# Minibinder mutations against an alphaproteobacterial response regulatory domain

The starting design was a 63-residue minibinder that laid two helices against a response regulatory domain-containing protein from Alphaproteobacteria.

Target: MSAELADVRVLIVEDEYLIALELAAALEDQGVAVIGPATTLAEAEALCRNTDGIDGAILDIDLRGEPVYPLADALRDNAVPFLFSTGCDASQIPARFIDVPRCEKPAGSAEVLRQFTRNLQLGGDAVTS

Starting design: QSLKELVMRVYNSFETIKDKKLFVKILRDMKDNGVKEKIMKELVKIGKINLKEMRKRWEEMKQ

Binder Leu3, Lys4, Val7, Met8, Tyr11, Val24 and Leu27 covered a largely hydrophobic patch around target Tyr17, Leu18, Leu21 and Pro37. Binder Lys20, Lys21 and Arg28 formed salt bridges with target Glu28, Asp29 and Glu22, respectively. All structures and outcomes here were predicted rather than measured, so real binding may differ.

## 1. Val7Phe, Lys21His, Val24Gln

This binder mutant ranked far worse than the start and could not be placed reliably. The valines had covered target Tyr17, Leu21 and Glu22, where larger side chains may not fit, and histidine probably weakened the pairing with target Asp29.

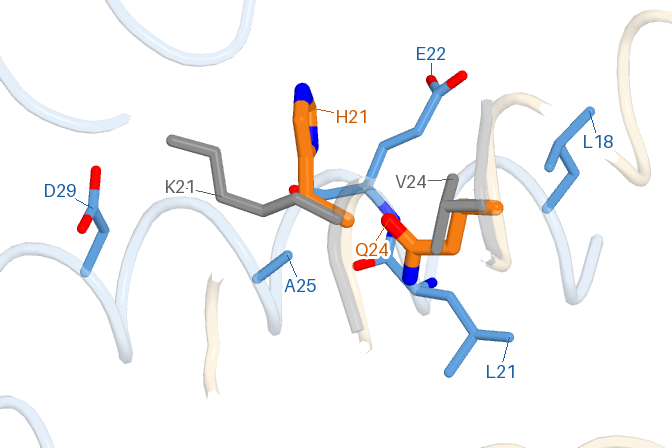
Val24Gln and Lys21His overlaid on the earlier pose near target Leu21, Glu22 and Asp29, with old side chains gray, new ones orange and target residues blue. Dashes in these pictures mark polar contacts in a single prediction; some don't hold up in repeat predictions, and the text doesn't count them.

## 2. Lys4Gln, Lys21Arg, Lys36Arg

These mutations were expected to reduce affinity. Binder Gln4 kept its contact with target Thr39 but lost those with target Tyr17 and the Asp15 backbone. Binder Arg21 lost the salt bridge to target Asp29 despite keeping its charge, whereas Arg36 preserved the hydrogen bond to target Tyr17.

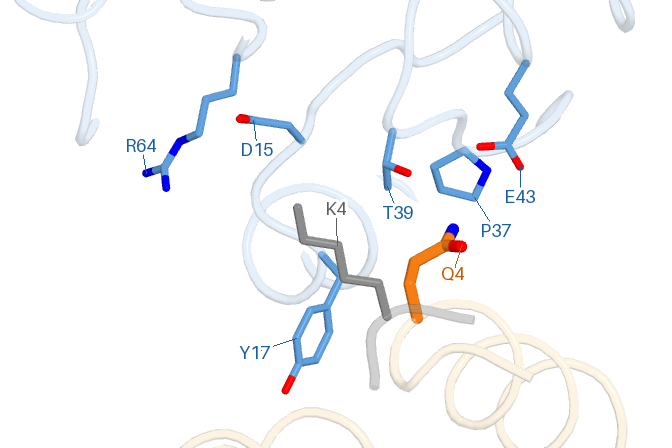
Lys4Gln near target Asp15, Tyr17 and Thr39.

## 3. Lys4Ser, Met8Glu, Leu27Phe

The result was a much poorer predicted binder, with an uncertain position. Binder Met8 had rested on target Leu21 and Pro37, a nonpolar site likely to disfavor a carboxylate, although the other mutations also altered residues touching target Tyr17.

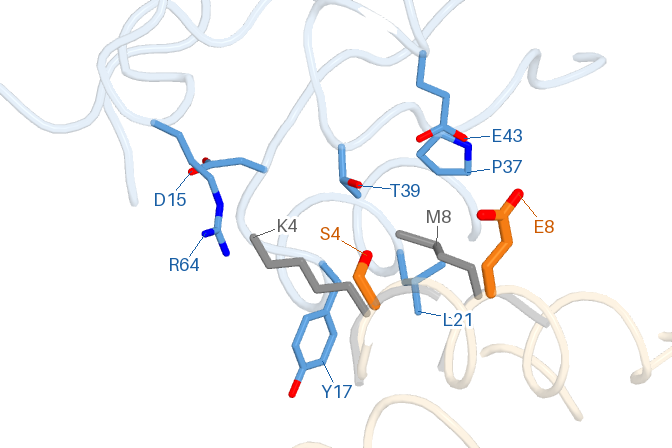
Lys4Ser and Met8Glu overlaid on the earlier pose near target Tyr17, Leu21 and Pro37.

## 4. Tyr11Val, Leu27Phe, Arg28Tyr

The modelled interface deteriorated sharply, leaving no dependable arrangement. The binder's new side chains could supply neither the old hydrogen bonds to target Ala25 and Glu28 nor the salt bridge to target Glu22, which may explain the drop.

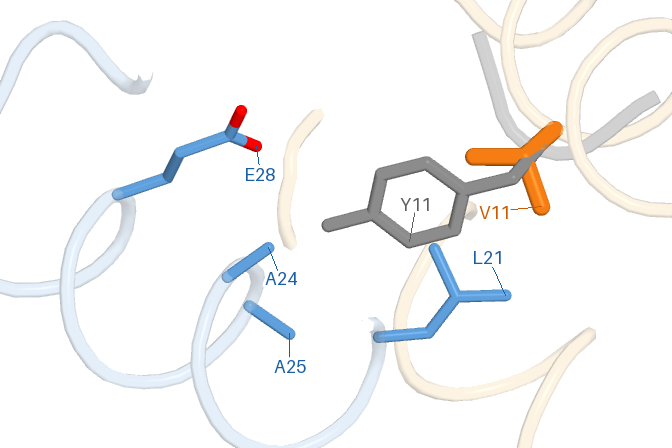
Tyr11Val superimposed on the earlier pose beside target Leu21, Ala25 and Glu28.

## 5. Leu3Ile, Lys4Arg

Predicted binding was essentially unchanged, and the start remained the running best. Binder Ile3 drew back from target Tyr17 while binder Lys36 settled against it. Binder Arg4 hydrogen-bonded to target Thr39 instead of the Asp15 backbone, so gains and losses plausibly cancelled.

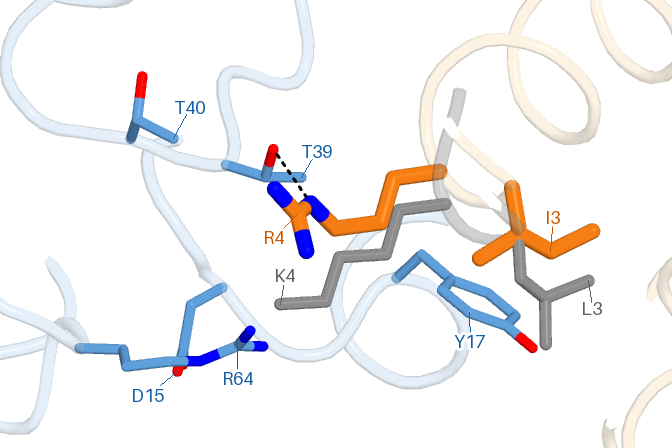
Lys4Arg and Leu3Ile near target Asp15, Tyr17 and Thr39.

## 6. Tyr11Trp, Ile17Ser

This pair was predicted to bind more tightly and became the running best. Binder Trp11 gave up tyrosine's hydrogen bonds but spread over target Leu21, Ala24 and Ala25. Binder Ser17 gained a hydrogen bond to target Asp29, its hydroxyl perhaps suiting that acidic edge better than isoleucine. Either mutation could have driven the gain.

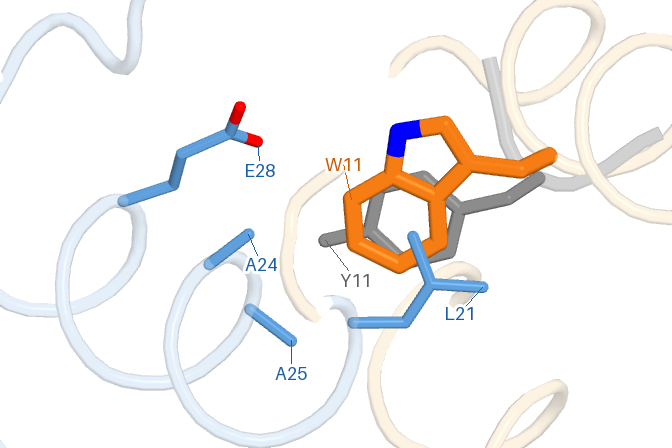
Tyr11Trp beside target Leu21, Ala24 and Ala25.

## 7. Lys4Asn, Ser17Asn, Lys21Tyr

A large loss of affinity was predicted. In the running best, binder Lys4 had formed a salt bridge with target Glu43. That vanished, along with the salt bridge and hydrogen bond to target Asp29, and new hydrogen bonds to target Asp15 and Tyr17 apparently did not compensate.

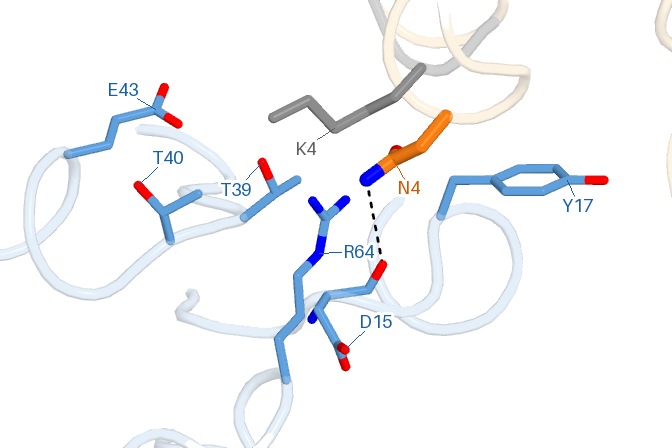
Lys4Asn near target Asp15, Thr39 and Glu43.

## 8. Met8Phe, Trp11Tyr, Arg28Val

The modelled interface improved, and all three mutations were carried forward. Binder Phe8 reached target Tyr17 and Thr39 as well as Leu21 and Pro37, while the restored Tyr11 hydrogen-bonded to the target Ala25 backbone. Together these may have outweighed losing the salt bridge to target Glu22.

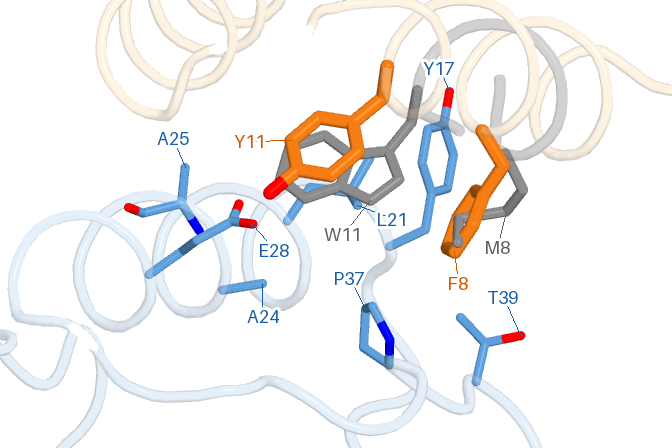
Trp11Tyr and Met8Phe against target Tyr17, Leu21, Ala25 and Pro37.

## 9. Leu3Tyr, Lys4Tyr, Lys18Tyr

This mutant ranked far worse than the running best. Binder Tyr3 gained a hydrogen bond to target Tyr17, but binder Tyr4 lost the links to target Thr39 and Glu43, and binder Tyr18 found no lasting partner. Removing two positive charges may also have reduced attraction to this acidic target.

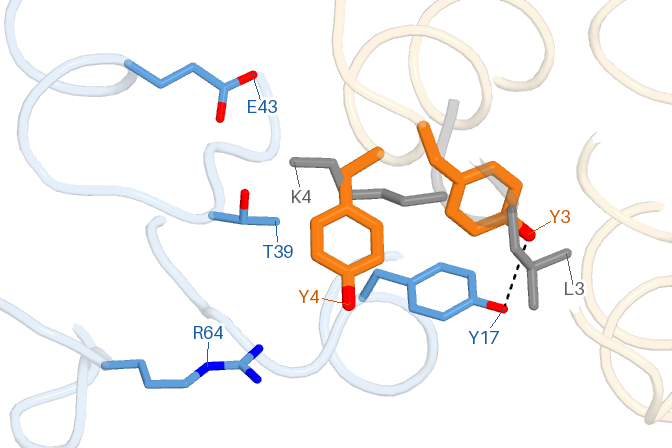
Lys4Tyr and Leu3Tyr near target Tyr17, Thr39 and Glu43.

## 10. Leu3Tyr, Tyr11Trp, Lys20Leu

Much weaker binding was predicted, with no trustworthy placement. Binder Trp11 had been acceptable in mutant 6, so suspicion fell on the bulkier Tyr3, the lost salt bridge to target Glu28, or a poor fit of tryptophan beside binder Phe8.

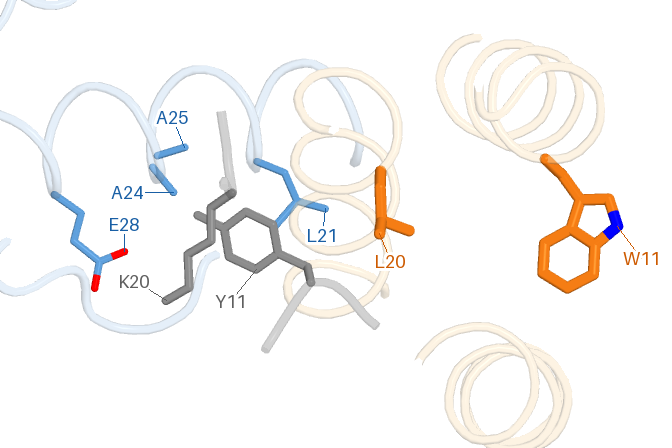
Tyr11Trp and Lys20Leu overlaid on the earlier pose near target Leu21, Ala25 and Glu28.

## 11. Leu3Phe, Phe8Tyr

These mutations were expected to reduce affinity greatly. Binder Tyr8 hydrogen-bonded to the target Pro37 backbone but lost contact with target Tyr17 and Thr39, suggesting that its hydroxyl displaced the ring. Binder Phe3, now against target Tyr17, may also have contributed.

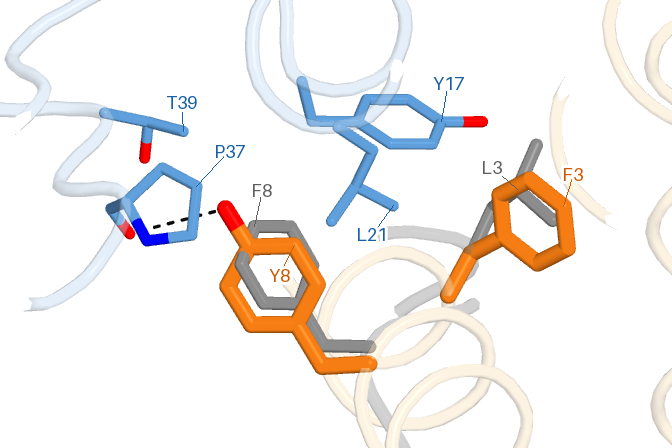
Phe8Tyr and Leu3Phe beside target Tyr17, Pro37 and Thr39.

## 12. Phe8Tyr, Ser17Met, Lys20Val

The mutant ranked much worse, and its position was unresolved. Besides repeating binder Tyr8, it put nonpolar side chains where polar ones had engaged target Glu28 and Asp29, probably leaving those carboxylates poorly partnered.

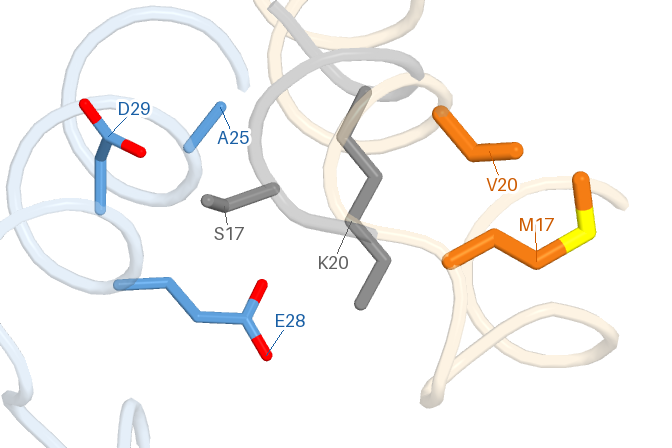
Ser17Met and Lys20Val superimposed on the earlier pose near target Glu28 and Asp29.

## 13. Lys21Met, Val28Arg, Lys36Ser

This combination was expected to enhance affinity and became the running best. Binder Met21 lay on target Ala25 and Ala26, giving up the salt bridge to target Asp29. Binder Arg28 paired with target Glu22 again and joined binder Lys31 against target Leu18, while binder Ser36 made no persistent contact. The added packing and restored charge pair may both have helped.

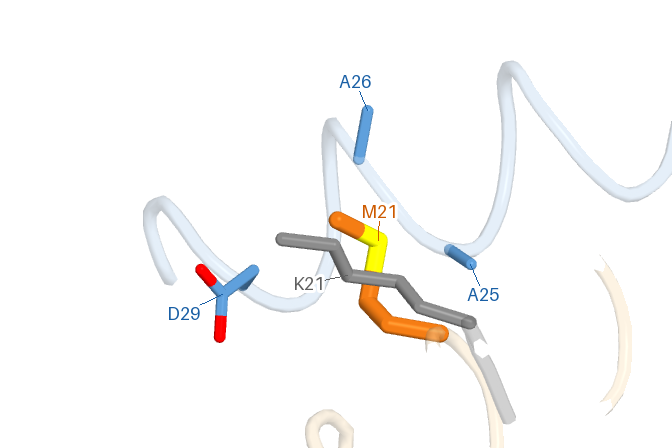
Lys21Met beside target Ala25, Ala26 and Asp29.

## 14. Tyr11Arg, Lys20Tyr

Predicted affinity fell steeply, and no reliable complex emerged. The likely costs were the loss of the binder's ring over target Leu21 and Ala25 and of its lysine opposite target Glu28.

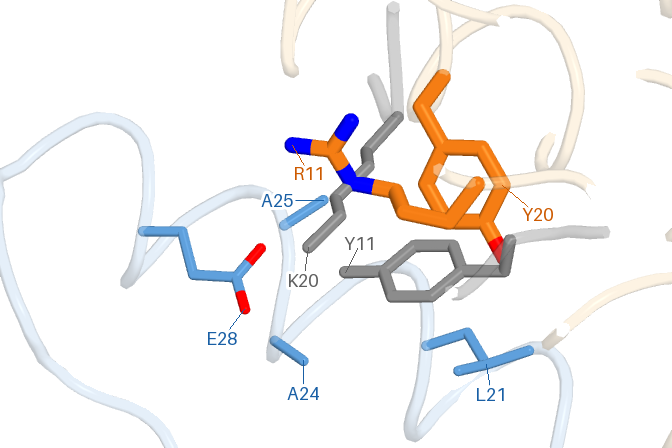
Tyr11Arg and Lys20Tyr overlaid on the earlier pose near target Leu21, Ala25 and Glu28.

## 15. Tyr11Val, Lys18Asp

This was a poorer predicted binder. Binder Val11 still touched target Leu21 but no longer reached target Ala25, and binder Phe8 slipped off target Thr39. Binder Asp18 sat near target Asp29, probably adding repulsion.

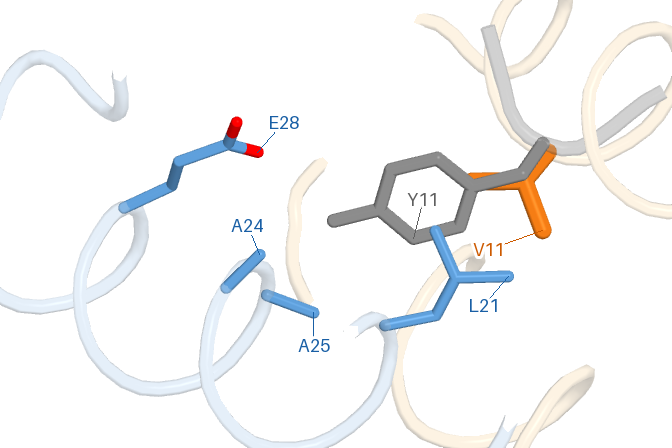
Tyr11Val beside target Leu21 and Ala25.

## 16. Phe8Asp, Tyr11Leu, Ser17Leu

The modelled interface deteriorated severely, with no convincing placement. Binder Asp8 put a charge at the hydrophobic patch, presumably a costly one to bury, and the leucines lacked the hydroxyls that had bonded to target Ala25 and Asp29.

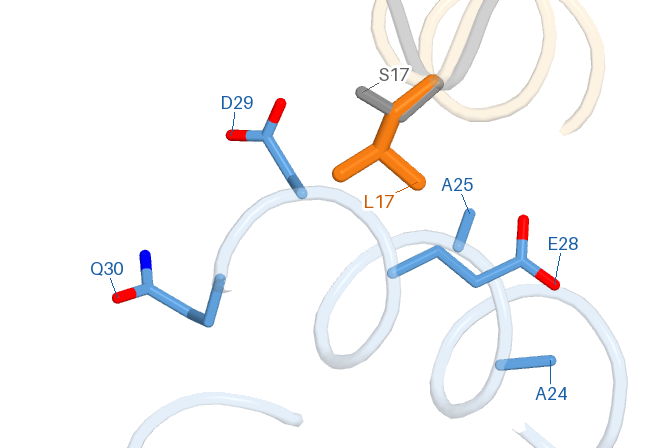
Ser17Leu superimposed on the earlier pose near target Glu28 and Asp29.

## 17. Met21Ile, Leu27Glu, Arg28Asn

This mutant was predicted to bind far more weakly and could not be positioned with confidence. Binder Glu27 replaced a hydrophobic partner of target Leu18, while binder Asn28 could not form a salt bridge with target Glu22. Both changes plausibly hurt, and the branched binder Ile21 may have too.

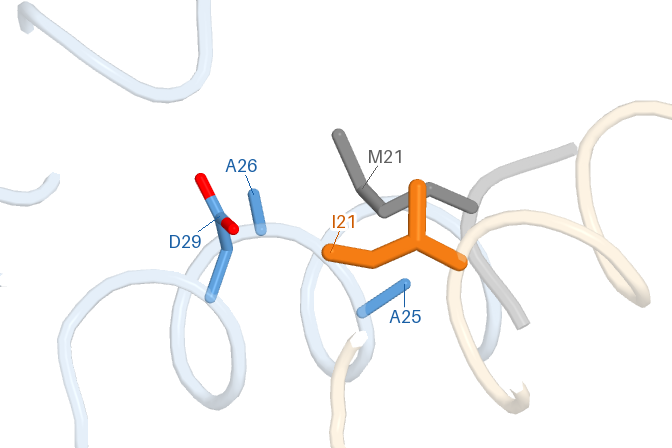
Met21Ile overlaid on the earlier pose near target Ala25, Ala26 and Asp29.

## The final design

Mutant 13 was the overall best and ranked far better than the start, with a confidently predicted interface. Its net mutations were Met8Phe, Ile17Ser, Lys21Met and Lys36Ser, since binder Tyr11 and Arg28 had been replaced and then restored.

Final design: QSLKELVFRVYNSFETSKDKMLFVKILRDMKDNGVSEKIMKELVKIGKINLKEMRKRWEEMKQ

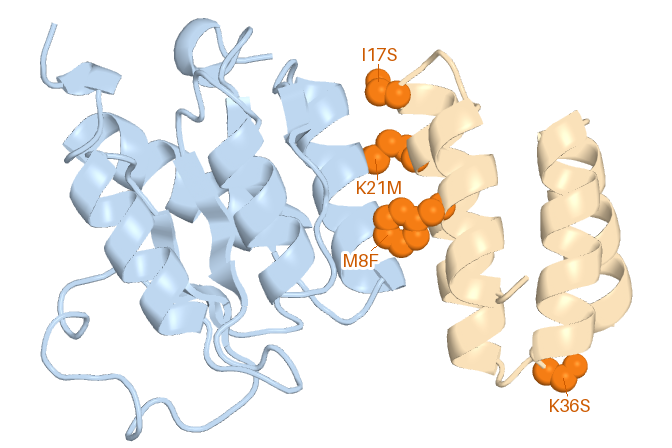
The final complex, with the target pale blue, the binder pale orange and side chains that differ from the start as orange spheres.

## What this target wants from a binder

The predictions favored a hydrophobic center. In the binder's first helix, Val7 covered target Tyr17, Phe8 spanned target Tyr17, Leu21, Pro37 and Thr39, and an aromatic residue at 11, finally tyrosine, lay over target Leu21 and Ala25. In the second helix, nonpolar Met21, Val24 and Leu27 followed the target helix from Ala26 back to Leu18.

Around that center, they favored polar partners: a long, positive side chain at binder position 4 near target Thr39, binder Ser17 for target Asp29, and binder Lys20 and Arg28 for target Glu28 and Glu22.

Because mutations always came in groups, individual preferences remain inferences. The predictions argued against acidic residues at binder positions 8, 18 and 27, tyrosine at 8, aromatic residues at 3 and 27, losing the ring at 11, and removing the positive charge at 4 or 20.